User: What surface of the target does this nanobody cover? The target is an HTH TetR-type domain-containing protein from Bacillota.

Target sequence: MKAQNANHSSAKTRKLIKAAFAKMLSEKRTMDDITVTELVKRADINRGTFYIHYDDIYAVAEDYENELIDRFFDDTKLLSSKSPEAFIDSMFDYIRKNDESYKLLCRSNDILSPAQKLISIASSKLIEICYKDPVLRHRKFLELDINVFIEGLVCEYVKYCRGISAVTPEILYEYTKTWSKGFKTKPVEDEKPGVITAQTL

Starting nanobody: EVQLVESGGGLVQAGGSLRLSCAASGSNFISIRSRWYRQAPGKQRELVASISFTGRTDYVDSVKGRFTISRDNAENTLYLQMNSLKPEDTAVYYCWDKSLLGDGEEYWGQGTQVTVSS

Computed backbone of the complex, before any changes:
């Protein structure tokens, strides 16, 4: 396969533009201060070349966000995860590797579309993993529990990235690990909880 | 089991158009990247076009502006719209897909012949 050699010049130009965009966003702290004129100067391209690829700065941000989401699928550990625990570990490794990129994007006005795409794919993969488990696949509200939890997790991560919450990715990881233990240990409906608790304590 | 089936190939005159389709068999197939490859007689198989999960596209230079890759996720169908066809585009065209589900498995179609006469 010679797939990498196809379209080198176009892909190379987009990569240069996105690299310059990321650096300028880090320096300026807001997309409103990033101009096409300065961006093309930094990327060492002309203005006409920029407009071949993008309509404006927000289109660059969208492509950068989409590339970051697409990287989620390039991680073979994520795709080959066989347990909820392994998937959670791989998901947080992805977050750690890309934390600075996400923090930069959270300073932009609209990161909800990338977050919604990531929620959708992470939930779908975790649901598949759980359906292969002989105990978890019978859990009442399995898909709803996963969807609600992933949405809440991403929301808390976005708050952290924006500086609104003191809940760090480390705290979220420990919370998620605790949640997954309770999620995996399904209650047995044969006994009433109060009766067991009174007898065993 | 996932199978990819190409269709839409055939004989066309130079300057003409064809639309290739690649349907994934079975429900619940979730594509995370799709590609079209082609192989002319006596040549290596080459990438023609790629589309990511988020819809980002790339093309080999020789088809850029003439070919358009797209995907219909509701129908699990990948498309290649080929316009302004040239005799150099004559090849067997293969679809390729990588699935979210499973272990990141890659799937190949059996190929469809495209022949462009001068």
């Amino acid at each position: 396969m010679k797939a990498q050699n196809a379209n080198h010049s176009s892909a190379k130009t987009r990569k240069l533009i996105k690299a310059a965009f990321a650096k300028m966003l880090s320096e300026k702290r807001t997309m409103d201060d990033i101009t096409v004129t300065e961006l093309v100067k930094r990327a060492d391209i002309n203005r006409g070349t920029f407009y071949i690829h993008y309509d404006d700065i927000y289109a660059v941000a969208e492509d950068y966000e989409n590339e970051l989401i697409d990287r989620f699928f390039d991680d073979t550990k994520l795709l080959s995860s066989k347990s909820p625990e392994a998937f959670i570990d791989s998901m947080f490794d992805y977050i750690r590797k890309n934390d600075e990129s996400y923090k930069l994007l959270c300073r932009s006005n609209d990161i909800l579309s990338p977050a919604q795409k990531l929620i959708s794919i992470a939930s779908s993969k975790l649901i598949e993993i759980c359906y292969k488990d002989p105990v978890l696949r019978h859990r009442k509200f399995l898909e709803l529990d996963i969807n609600v939890f992933i949405e809440g997790l991403v929301c808390e991560y976005v708050k952290y990235c924006r500086g609104i919450s003191a809940v760090t990715p480390e705290i979220l990881y420990e919370y998620t690990k605790t949640w997954s233990k309770g999620f995996k240990t399904k209650p047995v409906e044969d006994e009433k909880p109060g009766v067991i608790t009174a007898q065993t304590l | 089991e996932v199978q990819l089936v190409e269709s839409g190939g055939g004989l066309v005159q130079a300057g003409g158009s064809l639309r290739l389709s690649c349907a994934a068999s079975g429900s619940n197939f979730i594509s995370i990247r799709s590609r079209w490859y082609r192989q002319a007689p006596g040549k290596q198989r080459e990438l023609v076009a790629s589309i990511s999960f988020t819809g980002r596209t790339d093309y080999v230079d020789s088809v850029k502006g003439r070919f358009t890759i797209s995907r219909d996720n509701a129908e699990n169908t990948l498309y290649l719209q080929m316009n302004s066809l040239k005799p150099e585009d004559t090849a067997v065209y293969y679809c390729w897909d990588k699935s979210l589900l499973g272990d990141g498995e890659e799937y190949w179609g059996q190929g469809t012949q495209v022949t462009v006469s001068s």

Expert: It covers a mostly helical surface. The binder's CDR2 lies along the target's acidic stretch from D63 to D70, CDR1 and CDR2 meet a hydrophobic patch formed by F73, L79 and I121, and CDR3 reaches K125 and E128. Numbering is sequential along each chain, with no antibody scheme. All structures and outcomes here are predictions from a model, and real binding may differ.

User: What happens with S52N, F53V and Y59N together?

Expert: In the binder's CDR2, S52 hydrogen-bonds to the target's D70, F53 rests against F73 and I121, and Y59 only grazes A6 and N7. Predicted binding is weaker, and the model cannot place the variant reliably. Valine may be too short for the hydrophobic patch, though any of the mutations could contribute.

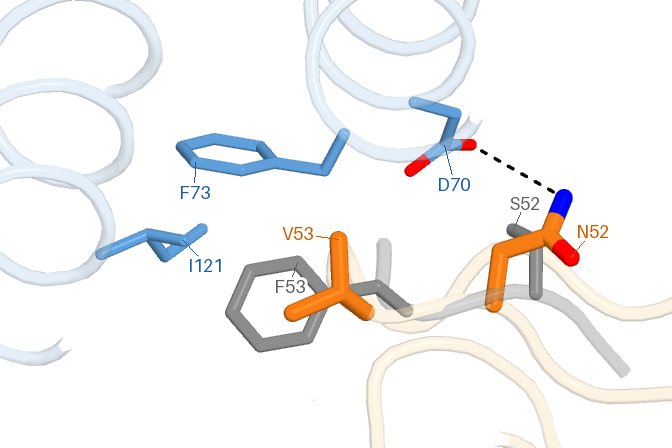
Binder mutations F53V and S52N near the target's D70, F73 and I121, with old side chains gray, new ones orange and target residues blue. Only one of the repeated predictions is pictured each time, with dashes for its possible hydrogen bonds; only those that persist from model to model count as bonds in the text.

User: And S52P, F53E and G102F?

Expert: These alter the same two CDR2 contacts plus G102 in CDR3, whose backbone hydrogen-bonds to the target's K125 and E128. The variant comes out far behind in the prediction, with no dependable binding position. Proline removes a hydrogen-bonding hydroxyl, glutamate brings charge to a nonpolar patch, and phenylalanine may crowd CDR3, but their effects cannot be separated.

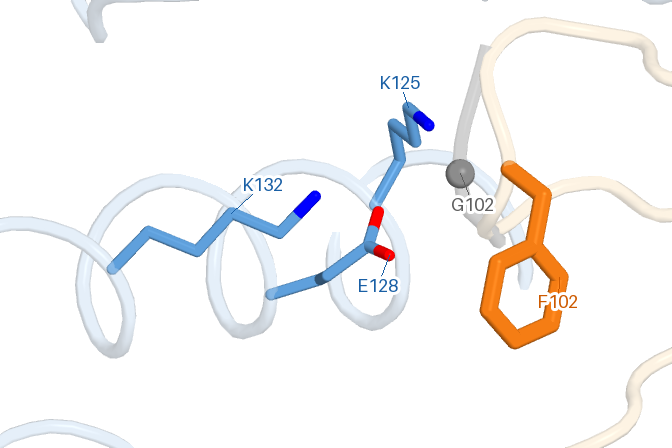
G102F near the target's K125, E128 and K132, with the variant overlaid on the earlier design's pose.

User: How about R56W, L101R and G102R?

Expert: The binder's R56 forms salt bridges with the target's D63 and D70 and lies against N66 and E67, although the positive K18 is close. L101 leans on E128, beside the backbone bonds of G102. This is expected to be a much weaker binder, and its placement is uncertain. Tryptophan cannot replace the salt bridges, and the new arginines may be repelled by the target's K125 and K132.

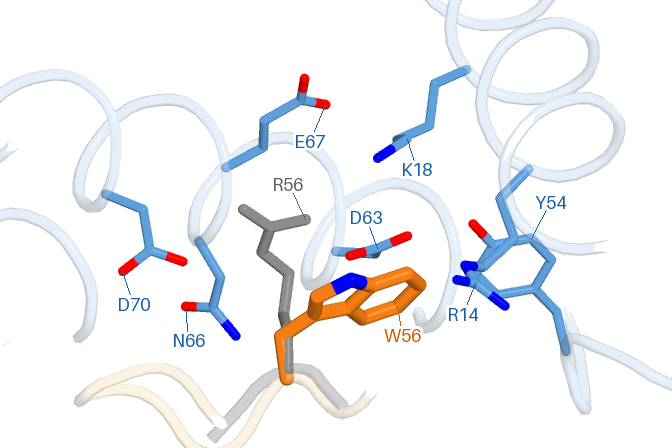
R56W among the target's R14, K18, Y54, D63, N66, E67 and D70, with the variant overlaid on the earlier design's pose.

User: What does D103N do?

Expert: D103, in CDR3, only brushes the target's L79 and S80. Predicted binding is essentially unchanged. Asparagine skims those residues and K82, so the charge seems to matter little at this stage. The starting design remains the current lead.

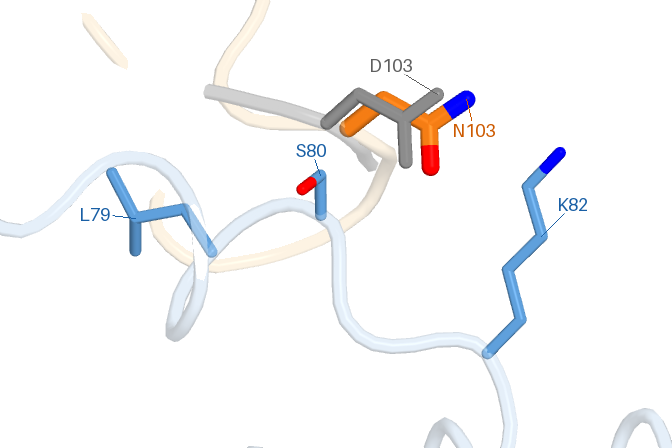
D103N beside the target's L79, S80 and K82.

User: What about L101M with D103W?

Expert: These replace the leucine against the target's E128 and that same lightly engaged aspartate. The prediction puts the variant about level with the current lead. Methionine keeps the E128 contact and tryptophan settles against S81, K82 and K132, but the binder's L100 loses touch with F73. The gain and loss may cancel, and neither mutation is kept.

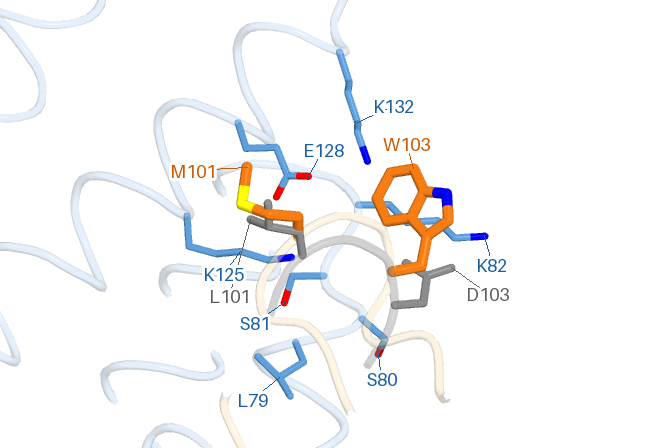
D103W and L101M with the target's L79, S80, S81, K82, K125, E128 and K132.

User: How does T54H fare?

Expert: T54, in CDR2, nestles against the target's N66, I69 and D70, hydrogen-bonding to D70 through both backbone and side chain. Predicted binding is reduced, and no reliable complex emerges. The site probably suits a small hydroxyl-bearing residue, whose fit a histidine ring cannot reproduce.

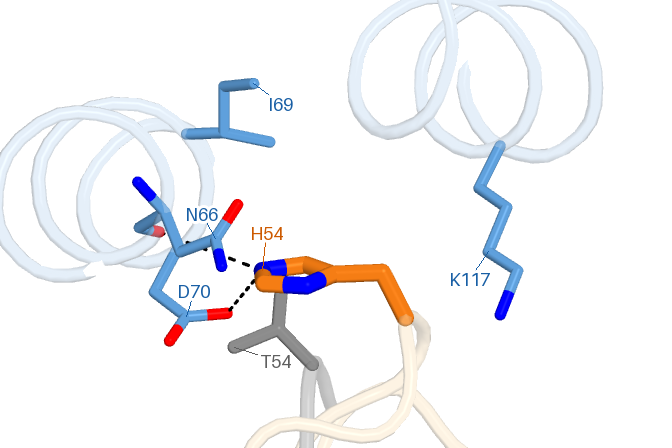
T54H near the target's N66, I69, D70 and K117.

User: And F53S alone?

Expert: This removes the ring lying on the target's F73 and I121. The variant is expected to be a weaker binder, and the model is unsure where it sits. Serine is small and polar, so it likely leaves the hydrophobic patch uncovered.

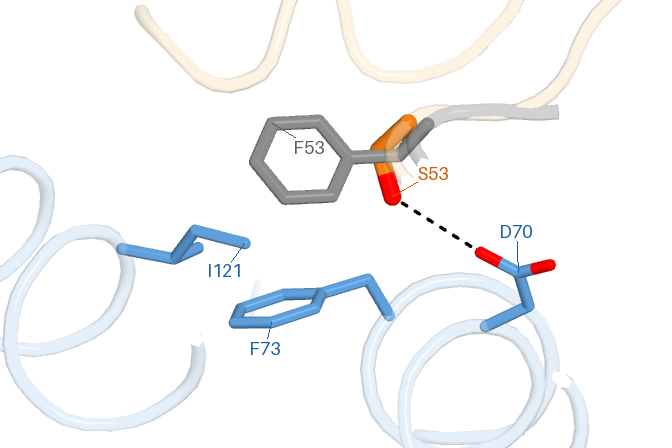
F53S with the target's D70, F73 and I121.

User: What if F53W, T54W and G102R are combined?

Expert: The old residues supply the contact with F73 and I121, hydrogen bonds to D70, and backbone bonds to K125 and E128, respectively. Predicted binding is far weaker, with no trustworthy arrangement on the target. Adjacent tryptophans may overfill the CDR2 site, and arginine again lands near lysines, but no one mutation can be blamed.

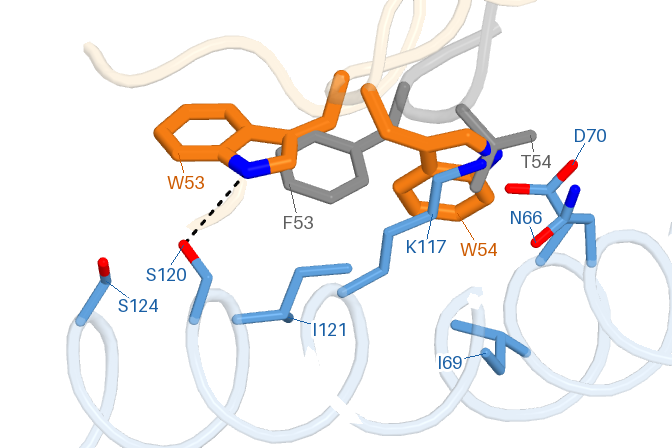
T54W and F53W near the target's N66, I69, D70, K117, S120, I121 and S124.

User: What does S52F do?

Expert: It replaces the serine that hydrogen-bonds to the target's D70. Predicted binding is stronger, and this variant becomes the current lead. The ring lies against D70, so broader surface contact apparently outweighs the lost bond, perhaps because the binder's T54 and R56 already give that aspartate polar partners.

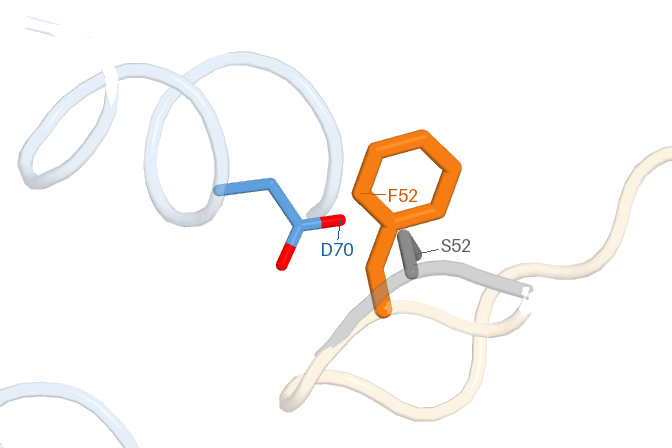
S52F beside the target's D70.

User: On that background, what about G104D?

Expert: G104, in CDR3, makes only glancing contact with the target's L79. The variant falls behind in the prediction. The aspartate presses against L79 and S80, and the binder's D103 gains a salt bridge with K132, so the contacts do not explain the result. The loop may need glycine's flexibility.

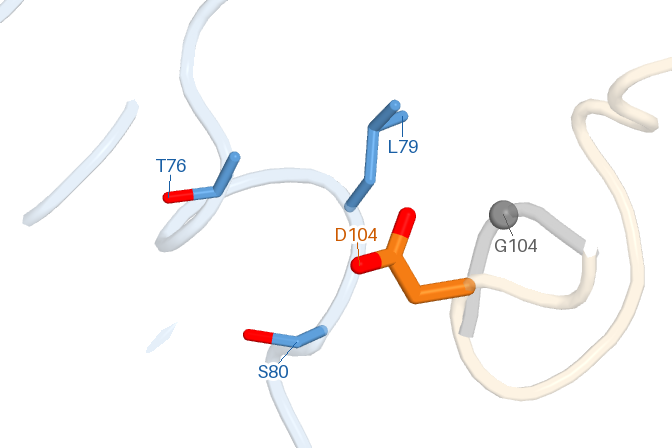
G104D near the target's T76, L79 and S80.

User: And G102D?

Expert: G102 holds the target's K125 and E128 through its backbone. Predicted binding stays about the same. Aspartate keeps the backbone bond to E128, loses the one to K125, and sits near E128's negative charge. The position evidently tolerates this side chain, but the current lead stays.

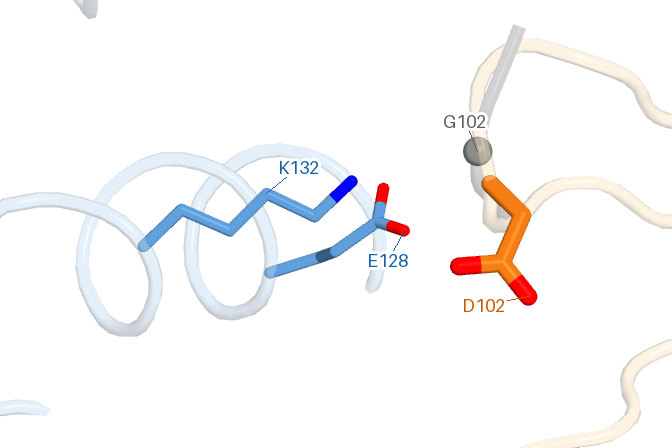
G102D with the target's E128 and K132.

User: What if G102D comes with L101F?

Expert: That also replaces the leucine resting on the target's E128. The pair comes out ahead in the prediction and is carried forward. F101 covers S124 as well as E128, and D102, still close to E128, now forms a salt bridge with K132. The binder's F53 loses contact with F73. Since G102D alone makes little difference, the ring probably helps, either directly or by positioning the aspartate.

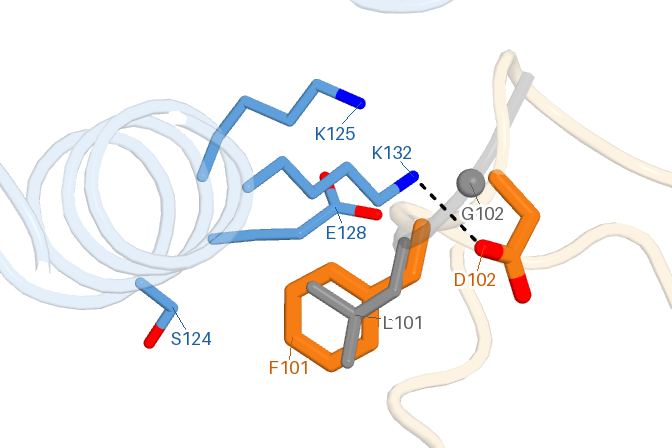
G102D and L101F with the target's S124, K125, E128 and K132.

User: How does F53L compare?

Expert: In the current lead, F53 touches the target's K117 and I121, and its backbone hydrogen-bonds to D70. Predicted binding is improved, so the leucine is kept. It retains the backbone bond and I121 contact while regaining F73. Elsewhere, the binder's K98 gains a salt bridge with D74, and L100 loses contact with F73 and S124. Leucine seems to fit the patch better, with the nonpolar reach that serine and valine lack.

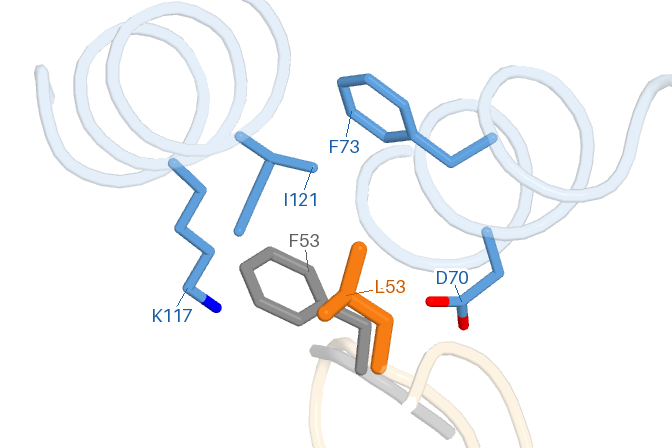
F53L among the target's D70, F73, K117 and I121.

User: What about F52Y, D58E and D103E?

Expert: F52 rests on the target's D70, D58 in CDR2 forms a salt bridge with R14, and D103 now touches S80 and pairs with K82. Predicted binding is about unchanged, so none is kept. Y52 and E103 preserve their predecessors' contacts, while E58 has no lasting partner. The R14 bridge may be dispensable.

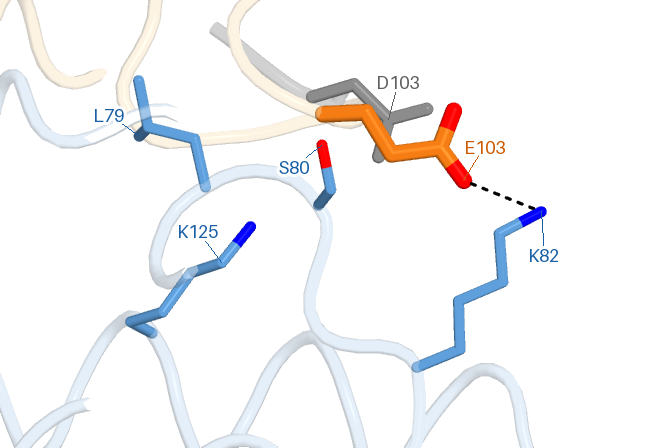
D103E near the target's L79, S80, K82 and K125.

User: And R33S, D58E and E105K?

Expert: R33 in CDR1 forms a salt bridge with the target's D74, D58 pairs with R14, and E105 in CDR3 has no persistent contact. This variant is expected to be a stronger binder and becomes the current lead. S33 and K105 make no consistent contact, and E58 barely reaches R14. The binder's I32 gains contact with D74, while its framework K64 ends up near the like-charged R14. These contacts do not clearly explain the gain, and no single mutation can take credit.

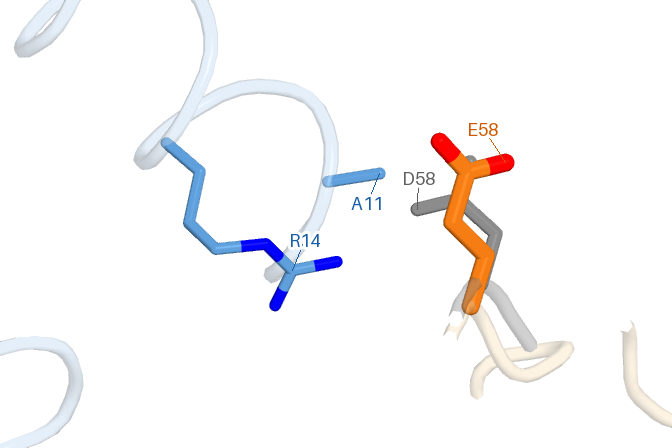
D58E beside the target's A11 and R14.

User: Which design is best overall?

Expert: That one, carrying R33S, S52F, F53L, D58E, L101F, G102D and E105K. Its predicted binding is far stronger than the starting design's, and its interface is modelled with confidence.

Final sequence: EVQLVESGGGLVQAGGSLRLSCAASGSNFISISSRWYRQAPGKQRELVASIFLTGRTEYVDSVKGRFTISRDNAENTLYLQMNSLKPEDTAVYYCWDKSLFDDGKEYWGQGTQVTVSS

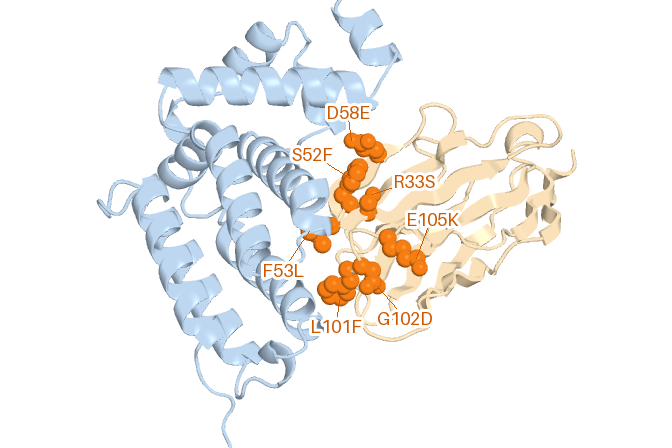
The whole final complex, with the target pale blue, the binder pale orange and side chains that differ from the start as orange spheres.

User: So what does this target want from a binder?

Expert: The predictions favor a CDR2 that surrounds the target's D70, with an aromatic ring at binder position 52, a small hydrogen-bonding threonine at 54, and an arginine at 56 that also reaches D63. They favor medium-sized hydrophobic side chains on the nonpolar patch, with L53 on the target's F73 and I121, I32 on F73 and L79, and L100 on I121.

In CDR3, the favored design pairs a ring at 101, over the target's S124 and E128, with an aspartate at 102 facing K132. It keeps backbone bonds to K125 and E128, while the binder's K98 and D103 pair with the target's D74 and K82.

The predictions argue against serine at 53, histidine at 54 and aspartate at 104. Valine, glutamate or tryptophan at 53, tryptophan at 54 or 56, and arginine or phenylalanine at 102 also look risky, though they appear only alongside other mutations.